Biochemist: How does a small protein grip a site that mixes exposed aromatic rings, a serine-rich loop and charges of both signs? That is the problem phosphoribosyl-ATP pyrophosphatase, a bacterial enzyme, poses for a 64-residue minibinder.

The target is: MPENDIFKKLFAVLESRKSAEPSSSYVASLYANGTEKINSKITEEASEVCEAAMETDKKHLVHEICDLIFHTLVLAEHREITLSEIEAELARRFGTSGIEEKVSRPVKKDAAHKENKENNNAS

The starting binder is: GLSFREAVDLIYRAARSGDRRAARAARRALHYLLRKDPWRLDIAGEEDEESREKAEFLFRFYRQ

Structure prediction before any mutation:
Amino acid sequence: MPENDIFKKLFAVLESRKSAEPSSSYVASLYANGTEKINSKITEEASEVCEAAMETDKKHLVHEICDLIFHTLVLAEHREITLSEIEAELARRFGTSGIEEKVSRPVKKDAAHKENKENNNAS
Amino acid sequence: GLSFREAVDLIYRAARSGDRRAARAARRALHYLLRKDPWRLDIAGEEDEESREKAEFLFRFYRQ
């Protein structure tokens, strides 16, 4: 489980803050301010990533990358995009490359359709 | 004793102490702790209900 699934934990936090008071949560305050505010944080953090990338301190760069990831996930939750949707799109890119990005299906892993697989999901 | 959670606990106790000097020190420590990532308080608050109450109090305290 899930102690290796930090993104699921992060999404759970972000979702739970949709019902929180803006005065009691940074994330809730971002939702209340809306998409433009969230976008501005994403742009700011992206710039900080690029600046940190020119330094030799890898801990700082990791920190800034995590800040950027965090705020893009806040945007995703605000616009009701789920972690599963993000994972599915990344998985599609693995399947679309095949060995080299050929789509056979958006990398659904042969288990993804098992409930409907009687006729052809035979591996 | 230097973890983020331990720092949050210490700051919380100082902020709730009723001592004005301690509260001022707590506010300064909190601003330093969260200077780049105030969202860490949201994560800390997910641990359990007590942590959530502390995080909510501290965010309001931080924003004052």
């Amino acid at each position: 489980m899930p102690e290796n699934d930090i993104f699921k934990k992060l999404f759970a936090v972000l979702e739970s803050r949709k019902s929180a008071e803006p005065s009691s949560s940074y994330v809730a305050s971002l939702y209340a301010n809306g998409t433009e505010k969230i976008n501005s944080k994403i742009t700011e953090e992206a710039s900080e990533v690029c600046e940190a990338a020119m330094e030799t301190d890898k801990k700082h760069l990791v920190h800034e990358i995590c800040d950027l990831i965090f705020h893009t996930l806040v945007l995703a939750e605000h616009r009701e995009i789920t972690l599963s949707e993000i994972e599915a799109e990344l998985a599609r890119r693995f399947g679309t490359s095949g060995i080299e990005e050929k789509v056979s299906r958006p990398v659904k892993k042969d288990a993804a359709h098992k409930e409907n697989k009687e006729n052809n999901n035979a591996s | 004793g230097l973890s983020f959670r331990e720092a949050v606990d210490l700051i919380y106790r100082a902020a709730r102490s009723g001592d004005r000097r301690a509260a001022r020190a707590a506010r300064r420590a909190l601003h330093y702790l969260l200077r780049k990532d105030p969202w860490r308080l949201d994560i800390a608050g997910e641990e359990d209900e007590e942590s959530r109450e502390k995080a909510e109090f501290l965010f309001r305290f931080y924003r004052q």

Structural biologist: Polar groups that give up water need new partners, while nonpolar surfaces need a close fit. Every structure and binding effect here is computed, not measured. Swaps are always in the binder, and each variant is compared with the parent, the best design so far.

Biochemist: What does D37->E/R63->Q do to the interaction?

Structural biologist: Nothing notable is predicted, so the parent stays. Like aspartate, glutamate at loop position 37 hydrogen-bonds to target H63 but puts a negative charge beside target D67. Binder position 63 only grazes the target either way.

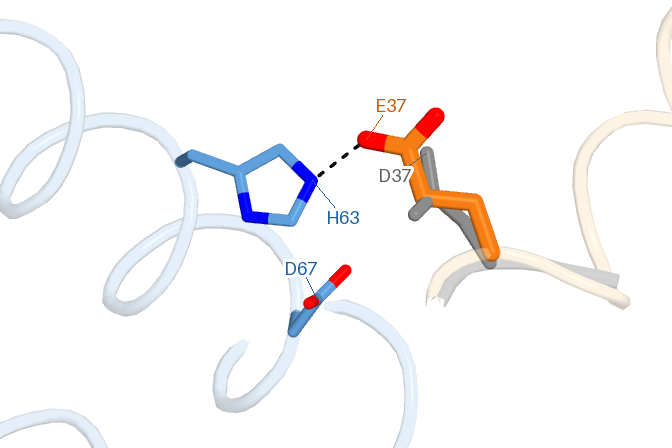
D37->E beside target H63 and D67, with the old side chain gray, the new one orange and target residues blue. These views use one predicted model apiece and draw its polar contacts as dashes; only those that persist from model to model count as bonds in the text.

Biochemist: How does D42->N/E46->L/E56->L/R60->W alter the interaction?

Structural biologist: It is predicted to be greatly diminished. Binder D42 and E46, in helix 3, both form salt bridges with target R17, and neutral replacements cannot. That may explain the loss, but the variant cannot be placed reliably, so its contacts are unknown.

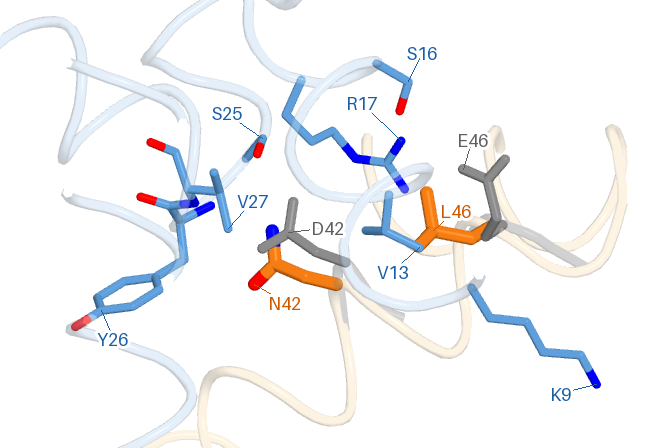
E46->L and D42->N, overlaid on the parent's pose, near target V13, R17 and S25.

Biochemist: Tighter or looser after D37->Y/D42->L/R52->M/E56->S?

Structural biologist: Much looser in the prediction, with no dependable docking. The parent's D42 hydrogen-bonds to target S25 and the backbone of Y26 and V27. Leucine's side chain cannot do that, though the other swaps may contribute.

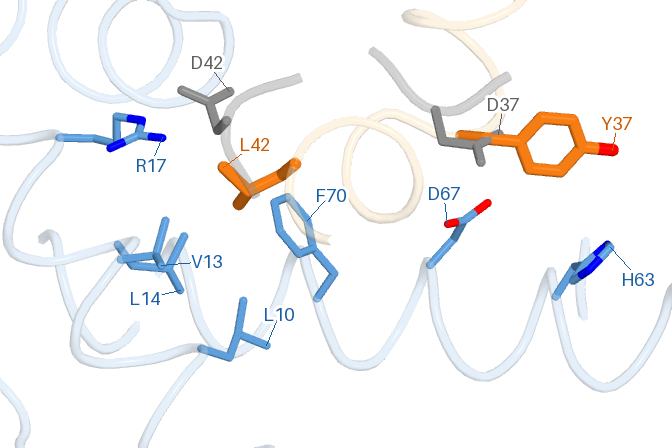
D42->L and D37->Y with target R17, H63, D67 and F70.

Biochemist: What does K36->M/D37->R/F59->W/R60->H do?

Structural biologist: It loosens the modelled interaction and leaves the binding geometry uncertain. Methionine gives up binder K36's salt bridge to target E64, and tryptophan may fit poorly where F59 lies along target S23 through Y26.

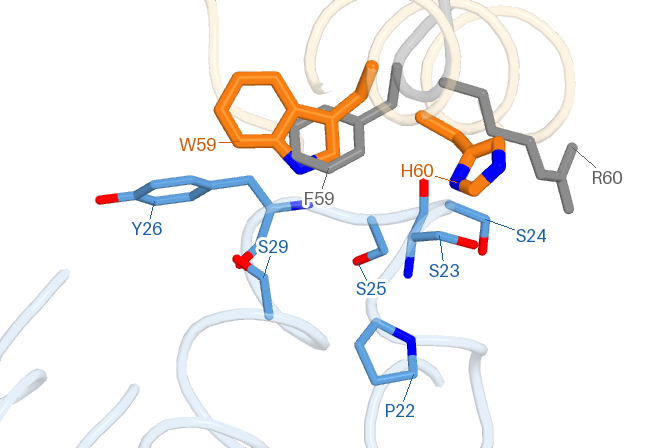
F59->W and R60->H, overlaid on the parent's pose, beside target P22 through Y26.

Biochemist: How does W39->L/R60->F change things?

Structural biologist: Predicted binding is diminished. Binder W39 rests against target Y26 and F70 while hydrogen-bonding to D67. Leucine has neither the broad ring nor its NH donor, a plausible cost, although the new arrangement is unresolved.

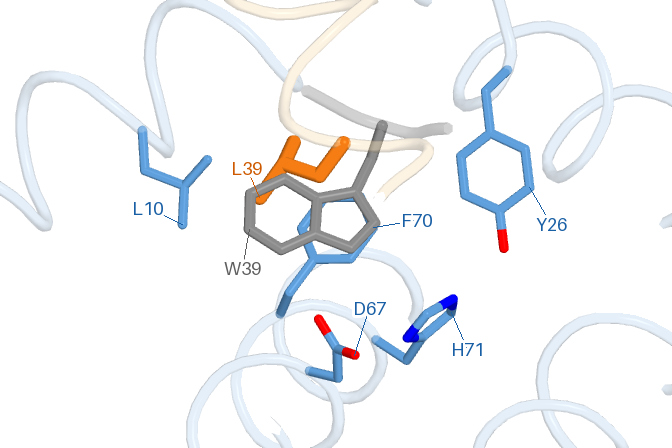
W39->L among target Y26, D67 and F70.

Biochemist: Tighter or looser with D37->L/P38->F/W39->R/F59->V?

Structural biologist: Far looser, as computed, and no clear placement emerges. The parent's P38, W39 and F59 all touch target Y26, so replacing them together probably dismantles the packing around that ring.

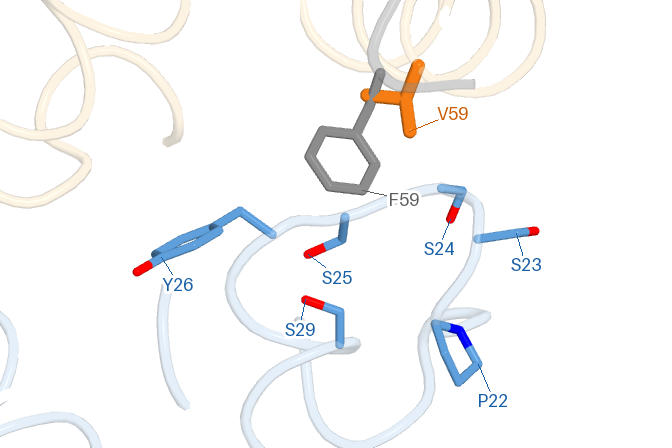
F59->V, overlaid on the parent's pose, beside target S23 through Y26.

Biochemist: What does P38->L/D42->Q/E46->Y/R52->F do to binding?

Structural biologist: It is expected to loosen it greatly. Replacing binder R52 removes a positive charge near target R17, but the acids that pair with R17 go too. Without a trustworthy complex, their loss is only a suspected cause.

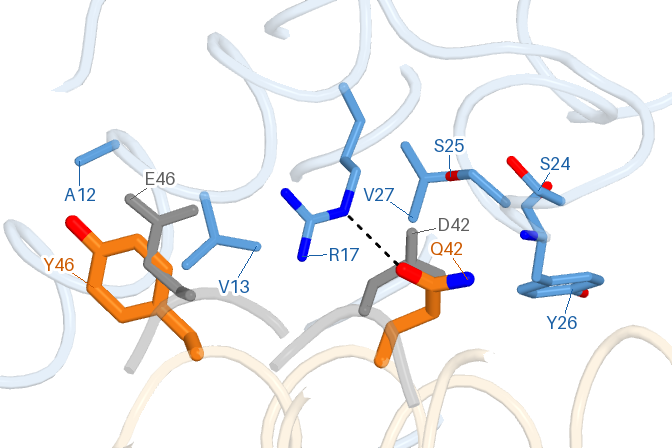
D42->Q and E46->Y near target V13, R17 and S25.

Biochemist: How does E46->Q/A55->L alter the interaction?

Structural biologist: It is diminished in the prediction, with the docking unsettled. Glutamine forfeits the salt bridge to target R17, while leucine adds bulk where alanine just brushes target S24. Either could be responsible.

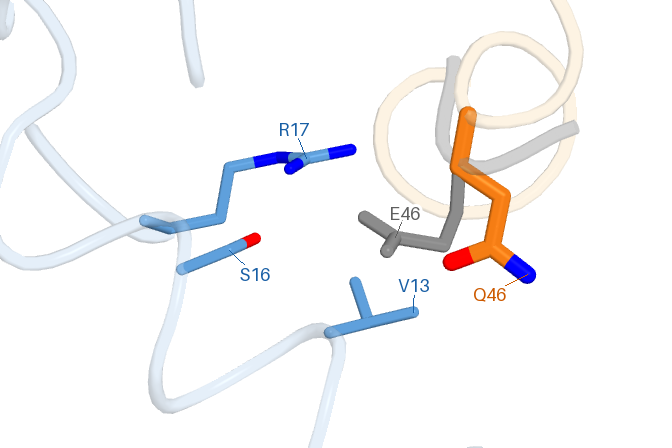
E46->Q beside target V13, S16 and R17.

Biochemist: Tighter or looser after W39->S/D42->Q?

Structural biologist: Much looser, by prediction. The new contacts cannot be read, but serine is presumably too small to cover target Y26 and F70, and glutamine may not reproduce aspartate's bonds to the target backbone.

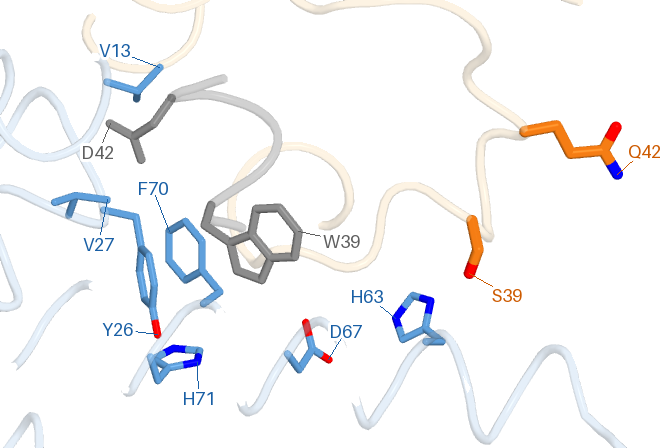
D42->Q and W39->S, overlaid on the parent's pose, with target Y26, V27, D67 and F70.

Biochemist: What does D37->N/G45->A/E46->G/F59->Y do?

Structural biologist: It tightens the predicted interaction, and this variant becomes the parent. Asparagine removes the negative charge beside target D67, tyrosine keeps the packing along target S23 through Y26, and position 45 still only skims target R17. Binder E56 now pairs with R17 in place of E46, binder R52 no longer sits close to that charge, and R60 gains a hydrogen bond to target S24. Reduced repulsion may outweigh some lost contacts at binder 42 and 46, but no swap can be credited alone. An acid at 46 is evidently dispensable here.

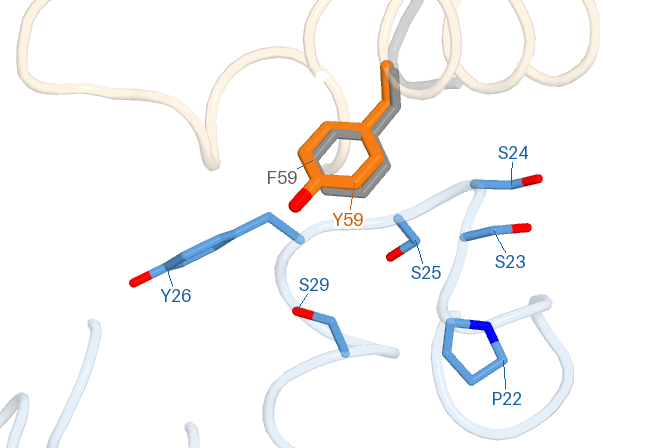
F59->Y beside target S23 through Y26 and S29.

Biochemist: How does G46->A/R63->L alter the interaction?

Structural biologist: Modelled binding is enhanced, and both swaps carry forward. Alanine's methyl group settles against target V13, which glycine hardly reaches, and probably steadies helix 3. Binder position 63 stays peripheral. Elsewhere, binder N37 gains hydrogen bonds to target K41, E45 and D67.

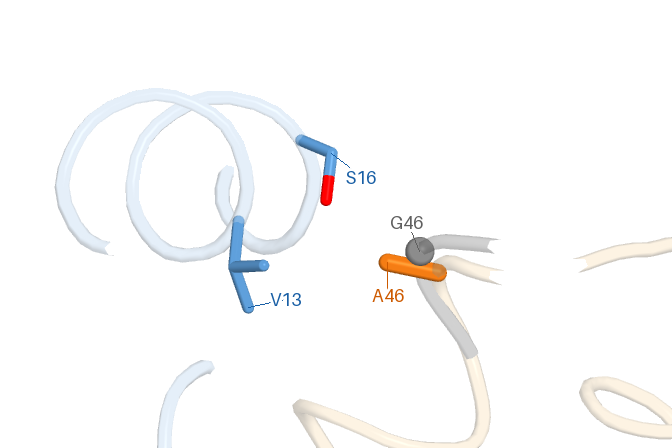
G46->A next to target V13 and S16.

Biochemist: Tighter or looser with P38->L/A45->M/E56->L/L63->F?

Structural biologist: Far looser is the prediction, with no credible bound arrangement. Losing binder E56's salt bridge to target R17 could matter, as could replacing the rigid proline against target Y26.

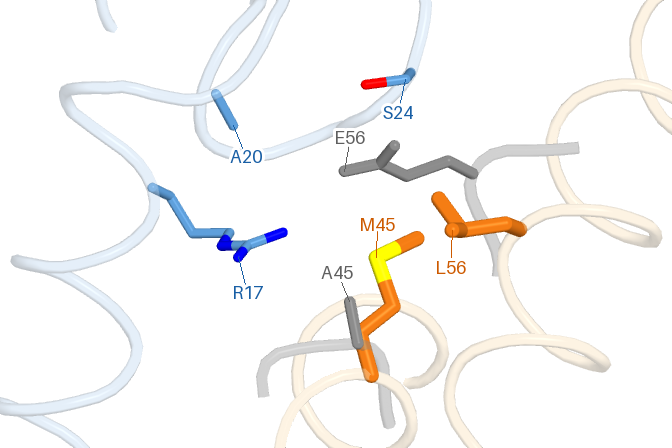
E56->L and A45->M near target R17, A20 and S24.

Biochemist: What does R35->G/R60->M do to the interaction?

Structural biologist: It is predicted to tighten it greatly, making this the parent. Methionine lies against target S24, where arginine offers a hydrogen bond. Position 35 has no lasting target contact before or after, yet neighboring K36 gains a salt bridge to target E44, and N37 a hydrogen bond to target Y26, while W39 loses some packing against target D67. Glycine may let the binder's loop settle differently, though its effect cannot be separated from methionine's.

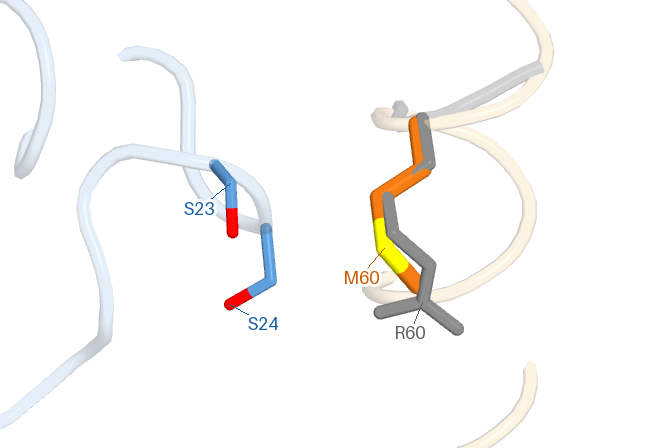
R60->M beside target S23 and S24.

Biochemist: How does N37->V/A45->L change binding?

Structural biologist: Computed binding is sharply diminished. Valine cannot make asparagine's hydrogen bonds to target Y26, K41, E45 and D67, which is the likely cost. Binder K36 also trades target E44 for E64, and the new leucine finds no steady partner.

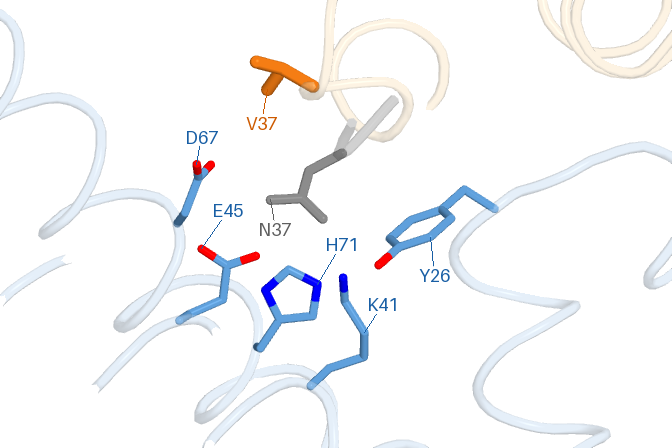
N37->V among target Y26, K41, E45, D67 and H71.

Biochemist: Tighter or looser after N37->S/K54->P?

Structural biologist: Much looser, as modelled. Serine bonds to target H63 and D67 but misses Y26, K41 and E45, and binder K36 loses its bridge to target E44. Position 54 makes no steady contact, but proline there could disrupt helix 4, so serine may not be the whole cause.

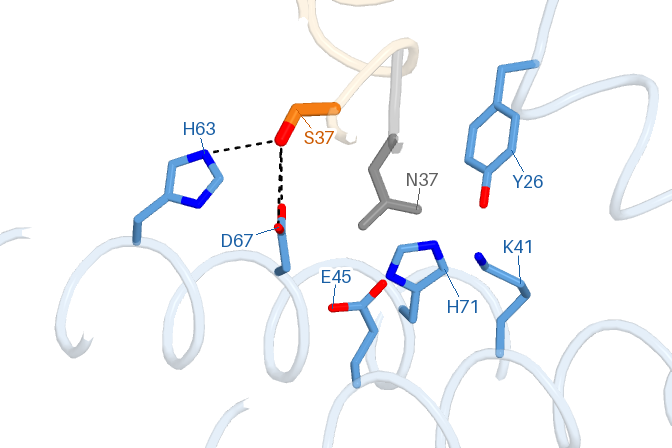
N37->S with target Y26, K41, E45, H63 and D67.

Biochemist: What does D42->I/Y59->L do?

Structural biologist: It greatly loosens predicted binding, and the binder's position becomes doubtful. Isoleucine cannot accept hydrogen bonds from target S25, Y26 and V27 as aspartate's side chain does. Leucine lacks tyrosine's ring and its hydrogen bond to target S29. Both losses may count.

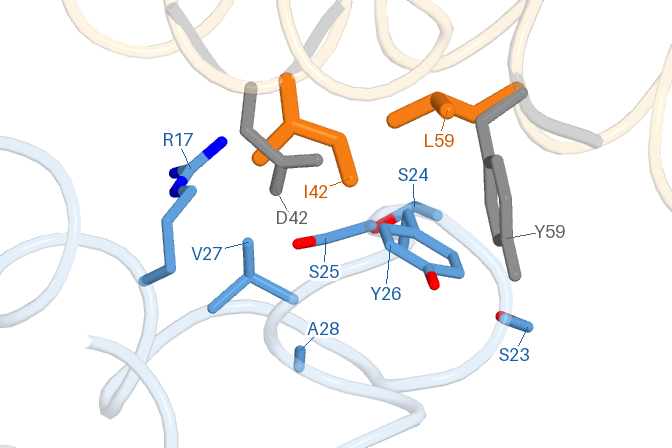
D42->I and Y59->L, overlaid on the parent's pose, with target R17 and S23 through V27.

Biochemist: How does W39->M/M60->N alter the interaction?

Structural biologist: It is expected to be strongly diminished, with no reliable geometry to inspect. Methionine at 39 is hydrophobic but probably cannot replace a ring that both covers target Y26 and F70 and bonds to D67. Asparagine at 60 may also sacrifice packing against target S24.

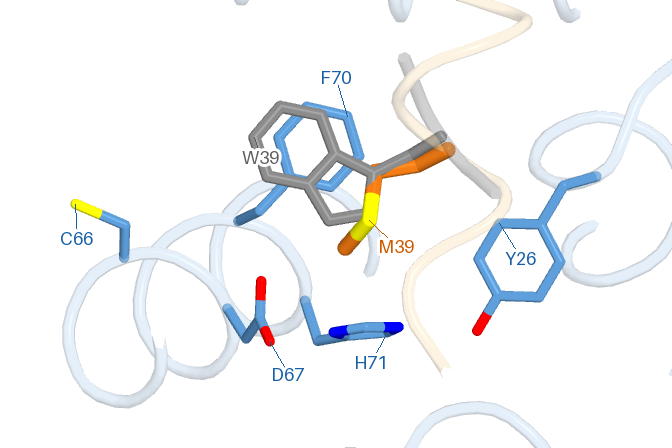
W39->M among target Y26, D67, F70 and H71.

Biochemist: Tighter or looser with E56->S/M60->Y?

Structural biologist: Looser, in the prediction. Serine loses the salt bridge to target R17 and scarcely reaches S24, while tyrosine brushes target S23 instead of resting on S24. Helix 4 seems to lose purchase at both positions.

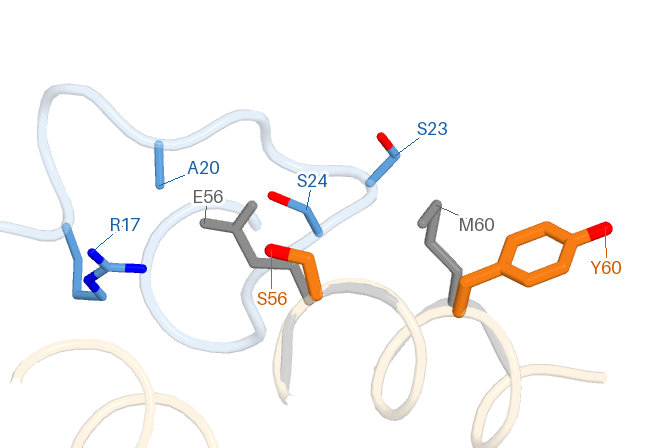
E56->S and M60->Y near target R17, S23 and S24.

Biochemist: Which design comes out best overall?

Structural biologist: The one carrying R35->G/D37->N/G45->A/E46->A/F59->Y/R60->M/R63->L. It is predicted to bind far better than the start, with a confidently modelled interface.

Its sequence is: GLSFREAVDLIYRAARSGDRRAARAARRALHYLLGKNPWRLDIAAAEDEESREKAEFLYMFYLQ

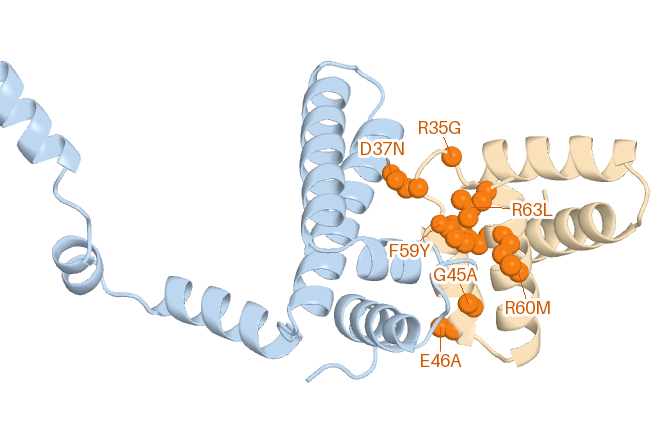
The whole final complex, with the target pale blue, the binder pale orange and side chains that differ from the start as orange spheres.

Biochemist: So what does this target want from a binder?

Structural biologist: The predictions favor a polar binder loop, with K36 pairing with target E44, E45 and E48, and a neutral amide at 37 that can both donate and accept hydrogen bonds among target Y26, K41, E45 and D67. They favor binder P38, W39 and Y59 around target Y26, the short acid D42 against the backbone of target Y26 and V27, and E56 opposite target R17. Alanine at 46 suits target V13, and glycine at 35 with methionine at 60 is favored as a pair.

They argue against shrinking the aromatics at 39 and 59, replacing D42, making 37 or 56 hydrophobic, and putting proline in helix 4. Because the swaps come in groups, each single-position preference remains an inference.